User: The target is the plasmid stabilisation system protein from Moraxella.

Target sequence: MPQLKLSQNAVANLAELDLSAAALDKLSKAFDLVCVFPNAGQLSERAKEQGENMREKSVRVGKRGYSFLYYHNQNHDEIVVLAVKASRQNIFNILD

Starting binder: QEQEQHNQRSFKTKIILLAIAVINKVKKIVKKIKKKVDGDGKGKKIKKIIKIIEELLDKLLIFIIKKFEEKGVIIKI

The two are predicted to dock like this:
């Protein structure tokens, strides 16, 4: 089972989101889900421009939604979460 | 047994998420106190203390990121 890793950018995104306890639980479970099923997320259209194998997984928490961008680093058997956003955001925030 | 090993692996992720959520909740509480103090015109010393607390919360987040980078849970890309 791949190890879960978070990028610095994903941690920064999580720090800016107003996450409830329920959102934390569901995001943690979704991270575990993509570790078991690396292809559970949809192929990201924007990631195709910069590289392949980036996927996006959505999570619903009541009336709110979140999604995260990740990829499966097969060489190191890792799932790397690259970014997290609220569903109302159109674009993932990437730190320069 | 299998469940315990799985829980240990996801435990690090839950700790990071919990730490972020706690920092954000404390920042919100501090912001509410700041608004009450601003409306009163009193508490110049309290406003200074609030600013120091906000700075310490930012430094705590940076510390947590660096600590988990050392453990390989958070990575630079």

Reply: All structures and effects of substitutions discussed here are computational predictions, not measurements.

User: What does L18F/K76Y do to the starting binder?

Reply: Leu18, in the first helix, and Lys76, in the terminal loop, have no assignable contacts because the starting pose is uncertain. The variant ranks lower. Its pose is also uncertain, so the start remains the reference, the best design so far.

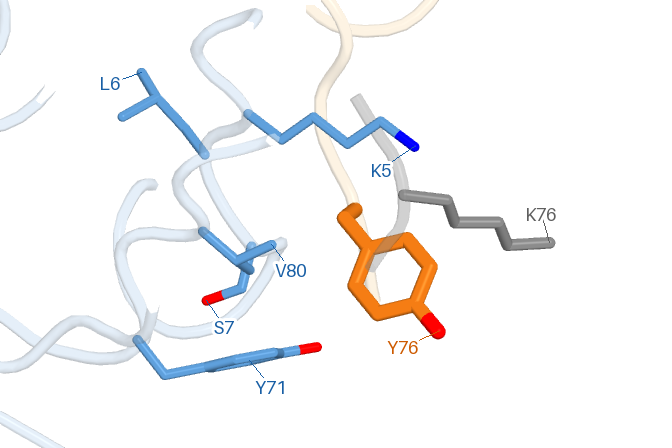
K76Y near target Lys5, Leu6 and Val80, with the old binder overlaid on the new pose (old side chain gray, new orange, target residues blue). Each close-up shows one of several predicted models, with close polar atoms joined by dashes; the discussion ignores those that don't recur across predictions.

User: And R9Y/I52K, one in each helix, with neither old residue reliably placed?

Reply: This is a predicted gain and becomes the reference. Tyr9 rests against target Gln3, while Lys52 has no consistent partner. The aromatic ring may help seat the helix, though neither substitution is tested alone.

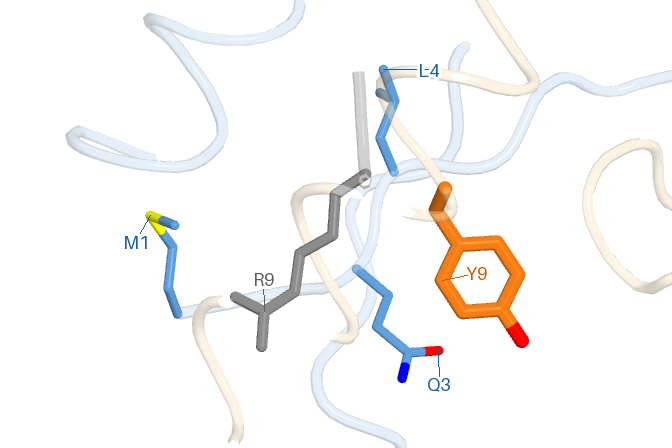
R9Y with target Met1, Gln3 and Leu4.

User: What about Y9Q/L17W/L61Y/K76Y? Binder Tyr9 touches target Gln3, Leu17 meets Leu14, Leu24 and Ser28, Leu61 meets Ala15, and Lys76 meets Gln8.

Reply: The predicted loss is large. No reliable pose remains. Bulky rings may crowd the leucine sites, but four simultaneous changes obscure the cause.

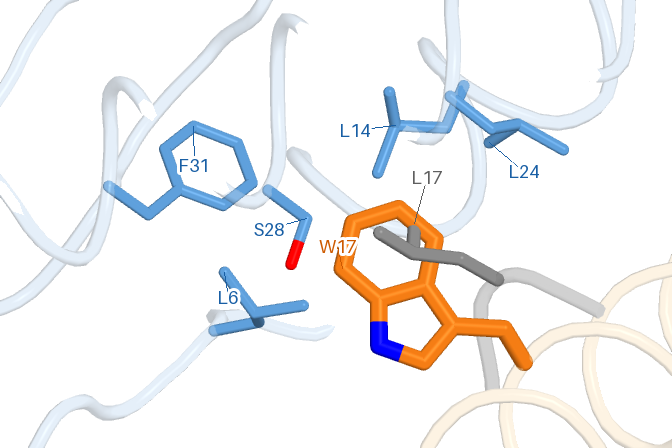
L17W with target Leu14, Leu24, Ser28 and Phe31.

User: Does K76P alone matter, given the lysine's contact with target Gln8?

Reply: It is predicted to impair binding. The pose becomes uncertain, so contacts cannot explain why.

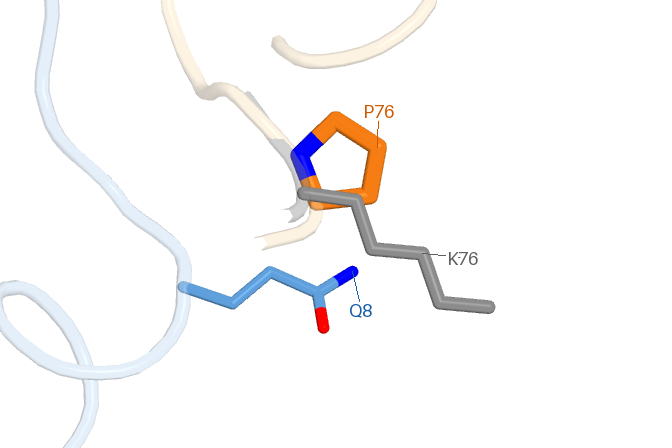
K76P with target Gln8.

User: Binder Gln5, early in the first helix, grazes target Gln3. How does Q5Y fare?

Reply: It ranks lower. The binder cannot be placed reliably; perhaps this edge of the interface has little room for another ring.

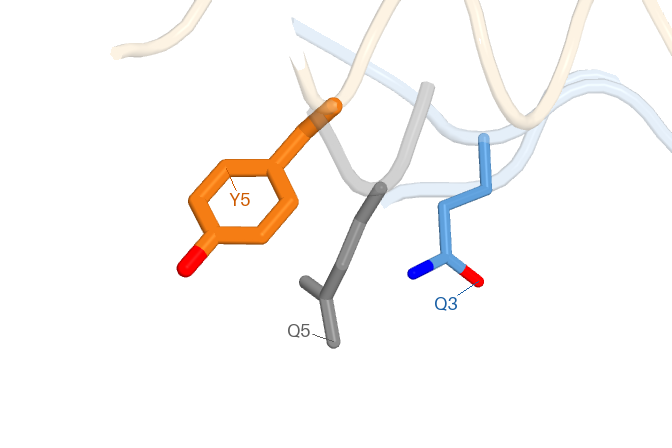
Q5Y near target Gln3, with the variant overlaid on the earlier pose.

User: Binder Asn24 hydrogen-bonds to the backbone of target Leu17. What happens with N24S?

Reply: The variant is predicted to bind better and becomes the reference. Ser24 lies against target Ala15 and hydrogen-bonds to its backbone. Binder Leu17 gains target Phe31 and binder Lys25 forms a salt bridge with Asp18, though binder Leu61 loses Ala15. A shorter polar side chain probably lets the helix settle closer.

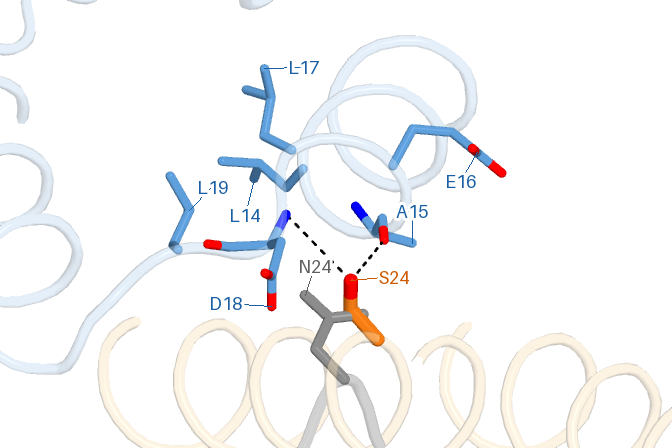
N24S with target Ala15, Leu17 and Asp18.

User: How about T13M/I75V? Binder Thr13 touches target Leu4, while Ile75 contacts Lys5 and Val80 and pairs its backbone with Leu6 and Gln8.

Reply: The ranking is essentially unchanged, and the reference stays. Met13 reaches both target Leu4 and Leu6, and binder Leu61 regains Ala15. Val75 keeps the backbone pairing but loses Val80, so the effects may cancel.

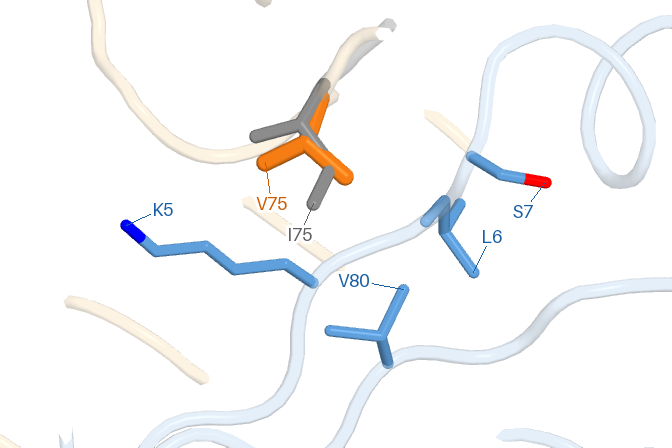
I75V, from T13M/I75V, with target Lys5, Leu6 and Val80.

User: And G39Q/I75V, changing the same isoleucine plus Gly39, which has no stable target contact?

Reply: That is a predicted loss. Gln39 finds no partner either, and Val75 again falls short of target Val80.

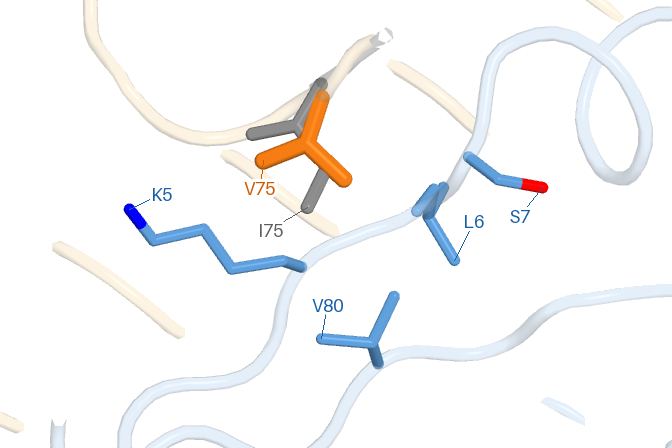
I75V, from G39Q/I75V, with target Lys5, Leu6 and Val80.

User: What does I75V do by itself to that site beside target Lys5 and Val80?

Reply: It is predicted to bind worse. The backbone hydrogen bonds survive, so the lost Val80 contact is the likely cost of removing one carbon. This suggests Met13 was compensating in T13M/I75V.

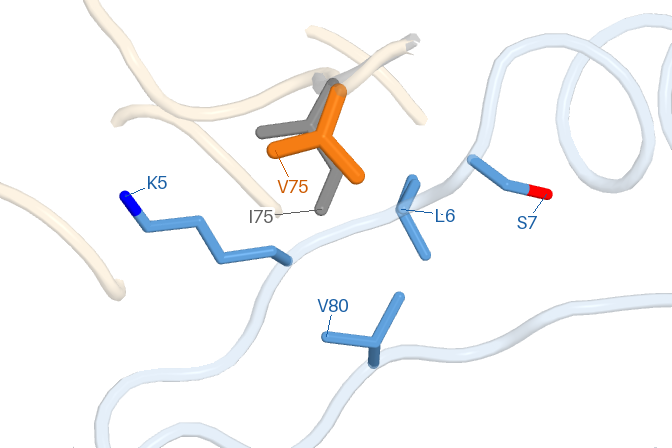
I75V alone, with target Lys5, Leu6, Ser7 and Val80.

User: Consider T13M/I74V/I75V/K76P. Binder Thr13 touches target Leu4, Ile74 meets Leu6, Gln8 and Val11, Ile75 meets Lys5 and Val80, and Lys76 meets Gln8.

Reply: Together they rank higher, and all four enter the reference. Met13 adds target Leu6, Val74 keeps its partners, Val75 trades Val80 for Ser7, and Pro76 only brushes Gln8. Binder Leu61 regains Ala15, while Gly72 loses a backbone hydrogen bond to Lys5. I75V and K76P each ranked lower alone, so context matters; the loop may fit differently when changed as a unit.

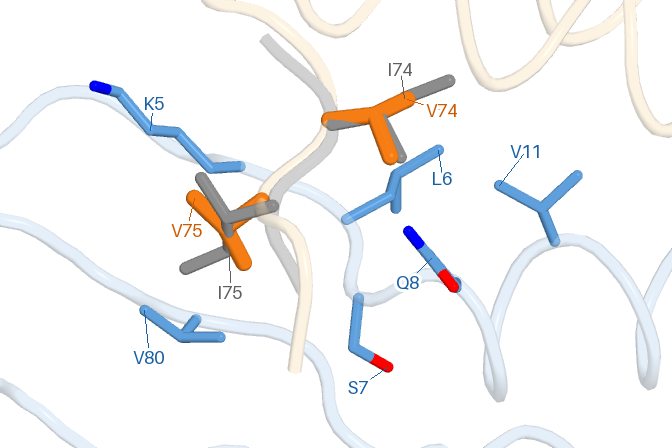
I74V and I75V with target Lys5, Leu6, Ser7, Gln8, Val11 and Val80.

User: What of K14L/K31Y? Binder Lys14 skims target Ser28, and Lys31 forms a salt bridge with Glu16.

Reply: It is predicted to impair binding severely. The pose is no longer dependable. Tyrosine cannot supply the positive charge facing Glu16, a plausible cause, although Leu14 in the binder may contribute.

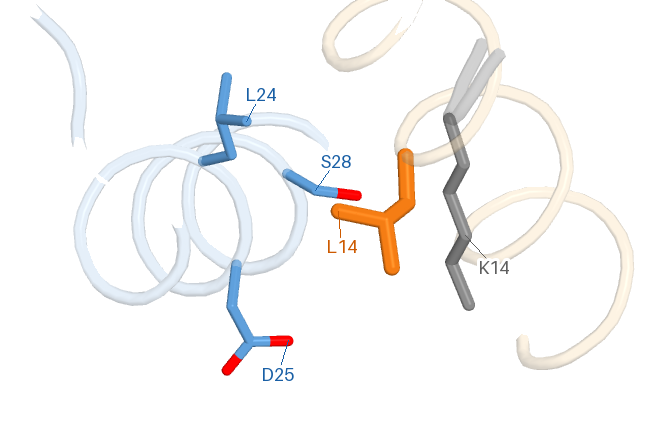
K14L with target Leu24, Asp25 and Ser28.

User: And L18M/G72W, where binder Leu18 lightly touches target Leu24 and Gly72 lightly touches Lys5?

Reply: This ranks far lower. No trustworthy pose emerges. Glycine permits backbone turns that tryptophan disfavors, which might disrupt the loop, but the two effects are not separated.

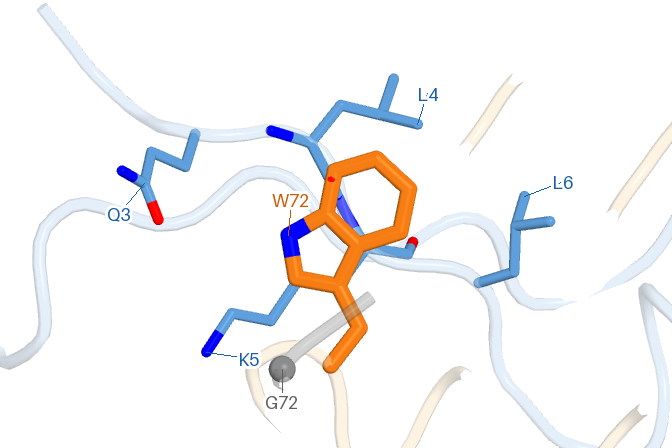
G72W near target Leu4, Lys5 and Leu6, with the variant overlaid on the earlier pose.

User: How does I16F/V75Y compare? Binder Ile16 contacts target Leu6; Val75 contacts Lys5 and Ser7 and pairs with the Leu6 and Gln8 backbone.

Reply: It ranks about level, so neither is kept. Phe16 adds target Val11, Tyr75 reaches Val80, and binder His6 hydrogen-bonds to Asp32. However, the Gln8 backbone bond disappears, and binder Met13, Ile20 and Ser24 each lose a contact. The rings seem to displace as much as they add.

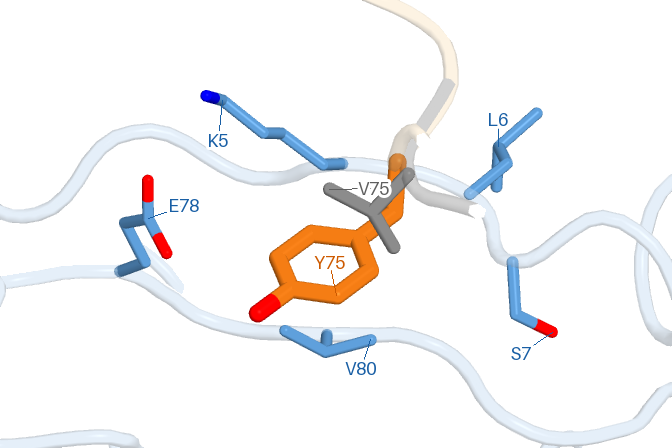
V75Y with target Lys5, Leu6, Ser7 and Val80.

User: What about K25Q/K31R? Binder Lys25 now only grazes target Asp18 and Leu19, while Lys31 pairs with Glu16.

Reply: The pair is predicted to improve binding and is carried forward. Gln25 hydrogen-bonds to target Asp18 and the Leu19 backbone, and Arg31 preserves the salt bridge, though binder Ser24 loses its bond to Ala15. Added hydrogen bonding with the charge retained plausibly suits this acidic stretch.

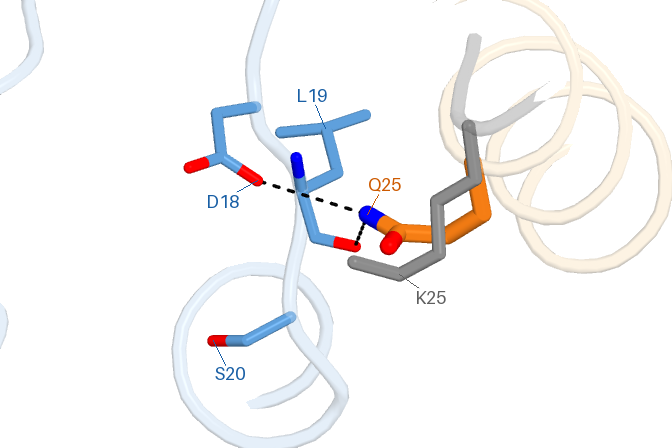
K25Q with target Asp18, Leu19 and Ser20.

User: Binder Leu17 sits against target Ser28 and Phe31, and Glu69 hydrogen-bonds to Gln8. What does L17Q/E69D do?

Reply: It brings a large predicted loss. The binder has no reliable placement. Glutamine puts a polar group in a mostly hydrophobic patch, and aspartate may be too short to reach Gln8; either could be responsible.

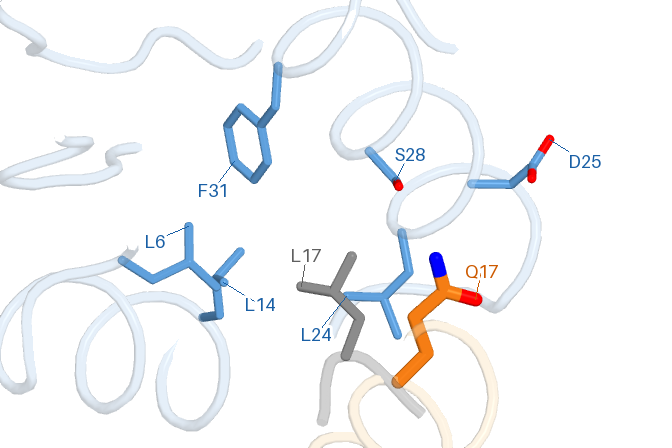
L17Q with target Leu14, Leu24, Ser28 and Phe31.

User: And I65V/V75A? Binder Ile65, in the second helix, touches target Gln8 and Val11, and Val75 lies along Lys5 to Gln8.

Reply: The variant ranks lower and is dropped. Val65 keeps both partners, but Ala75 retains only the backbone bond to target Leu6. Contacts also shift along the first helix. Alanine is probably too small to hold the loop against the target strand.

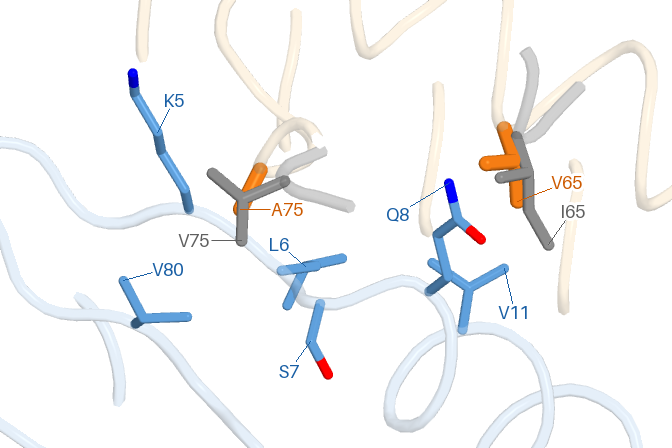
I65V and V75A with target Lys5, Leu6, Ser7, Gln8 and Val11.

User: What happens with K27N/V73L? Binder Lys27 forms a salt bridge with target Glu16, and Val73 pairs with the Leu6 backbone.

Reply: Binding is predicted to be worse. Asn27 swaps the salt bridge for a hydrogen bond to the target's Ala15 backbone. Leu73 keeps its pairing and binder Val74 gains Val11, leaving the lost charge as the likelier cause.

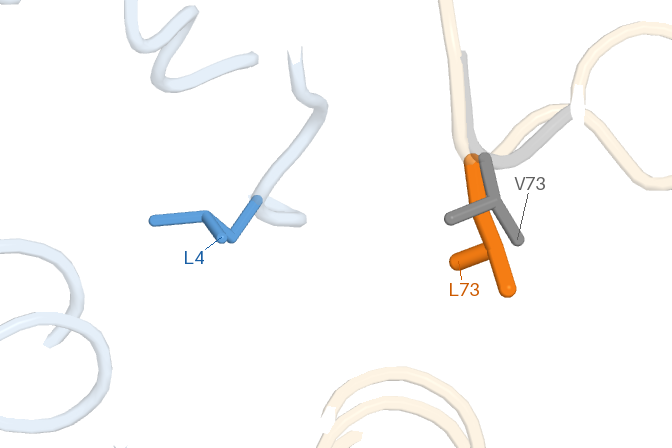
V73L with target Leu4.

User: How about I65F/I77L, with binder Ile65 on target Gln8 and Val11, and Ile77 on Tyr71?

Reply: It ranks far lower. Phe65 keeps both partners, but binder Glu69 and Val74 lose their Gln8 contacts, and Leu77 moves from Tyr71 to Ser7 and Val80. The ring may crowd Gln8, though the terminal shift could also matter.

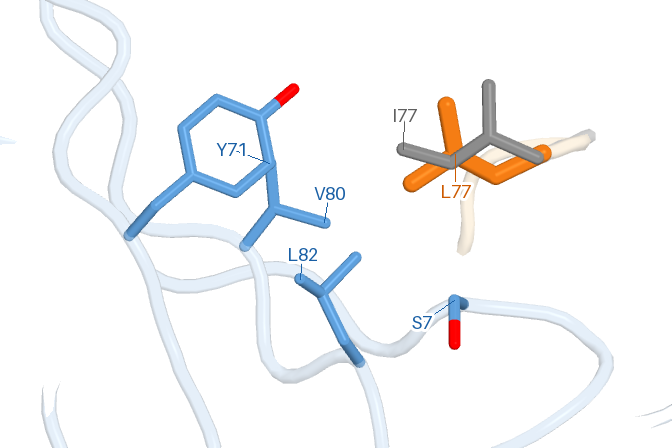
I77L with target Ser7, Tyr71, Val80 and Leu82.

User: And S10A/A21L? Binder Ser10 has no regular partner, while Ala21 touches target Leu19 and Leu24.

Reply: This is a predicted gain, and both are kept. Leu21 spreads across target Leu19, Ser20, Ala21 and Leu24, while Ala10 stays off the interface. Binder Gln25 loses its Asp18 bond, Leu17 loses Phe31, and Leu61 trades Val11 for Ala12. Leucine probably fills spare hydrophobic space, and alanine may stabilize the helix.

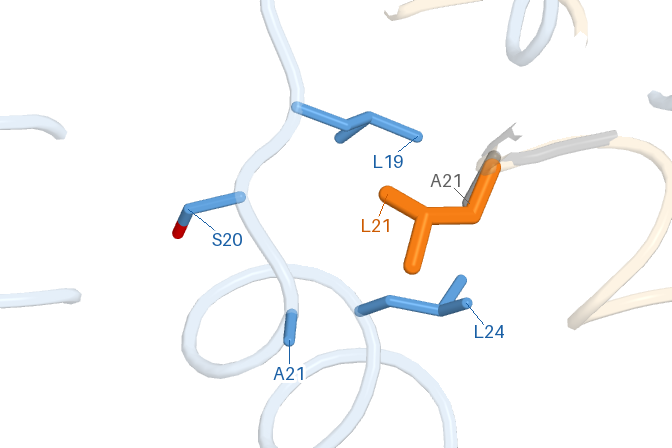
A21L with target Leu19, Ser20, Ala21 and Leu24.

User: Which design is best overall, and what does this target want?

Reply: That last variant, which ranks far above the start and has a confidently predicted interface.

Final binder: QEQEQHNQYAFKMKIILLAILVISQVKKIVRKIKKKVDGDGKGKKIKKIIKKIEELLDKLLIFIIKKFEEKGVVVPI

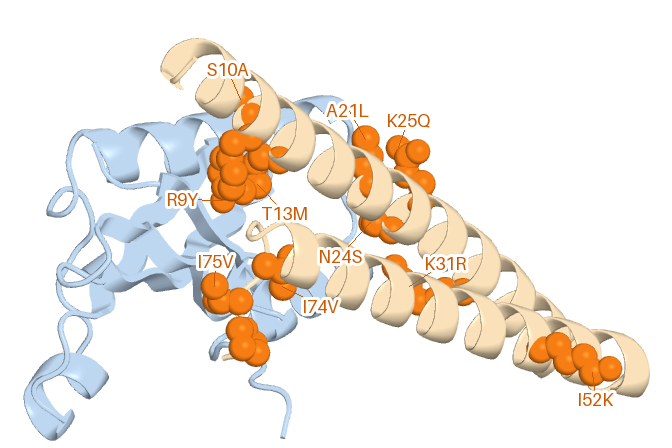
The final complex, with the target pale blue, the binder pale orange and side chains differing from the start as orange spheres.

The predictions favor a largely hydrophobic first helix: Tyr9 on target Gln3, Met13 on Leu4 and Leu6, Leu17 and Leu21 around Leu24, and Ile20 on Val11, Leu14 and Ala15. Position 24 suits a small polar residue that can bond to the target backbone. Positive side chains at 27, 28 and 31 complement target Glu16 and Asp18.

In the second helix, they favor aliphatic Leu61 and Ile65 over the target's Gln8 to Ala15 stretch, with Glu69 reaching Gln8. Binder residues 72 to 75 should hydrogen-bond through their backbone along target Lys5 to Gln8, with more bulk than alanine at 75 and Ile77 against Tyr71.

They disfavor variants that remove the positive charge at 27 or 31, make 17 polar, or put large rings at 17, 61, 65 or 72, although each of those changes appears only alongside others.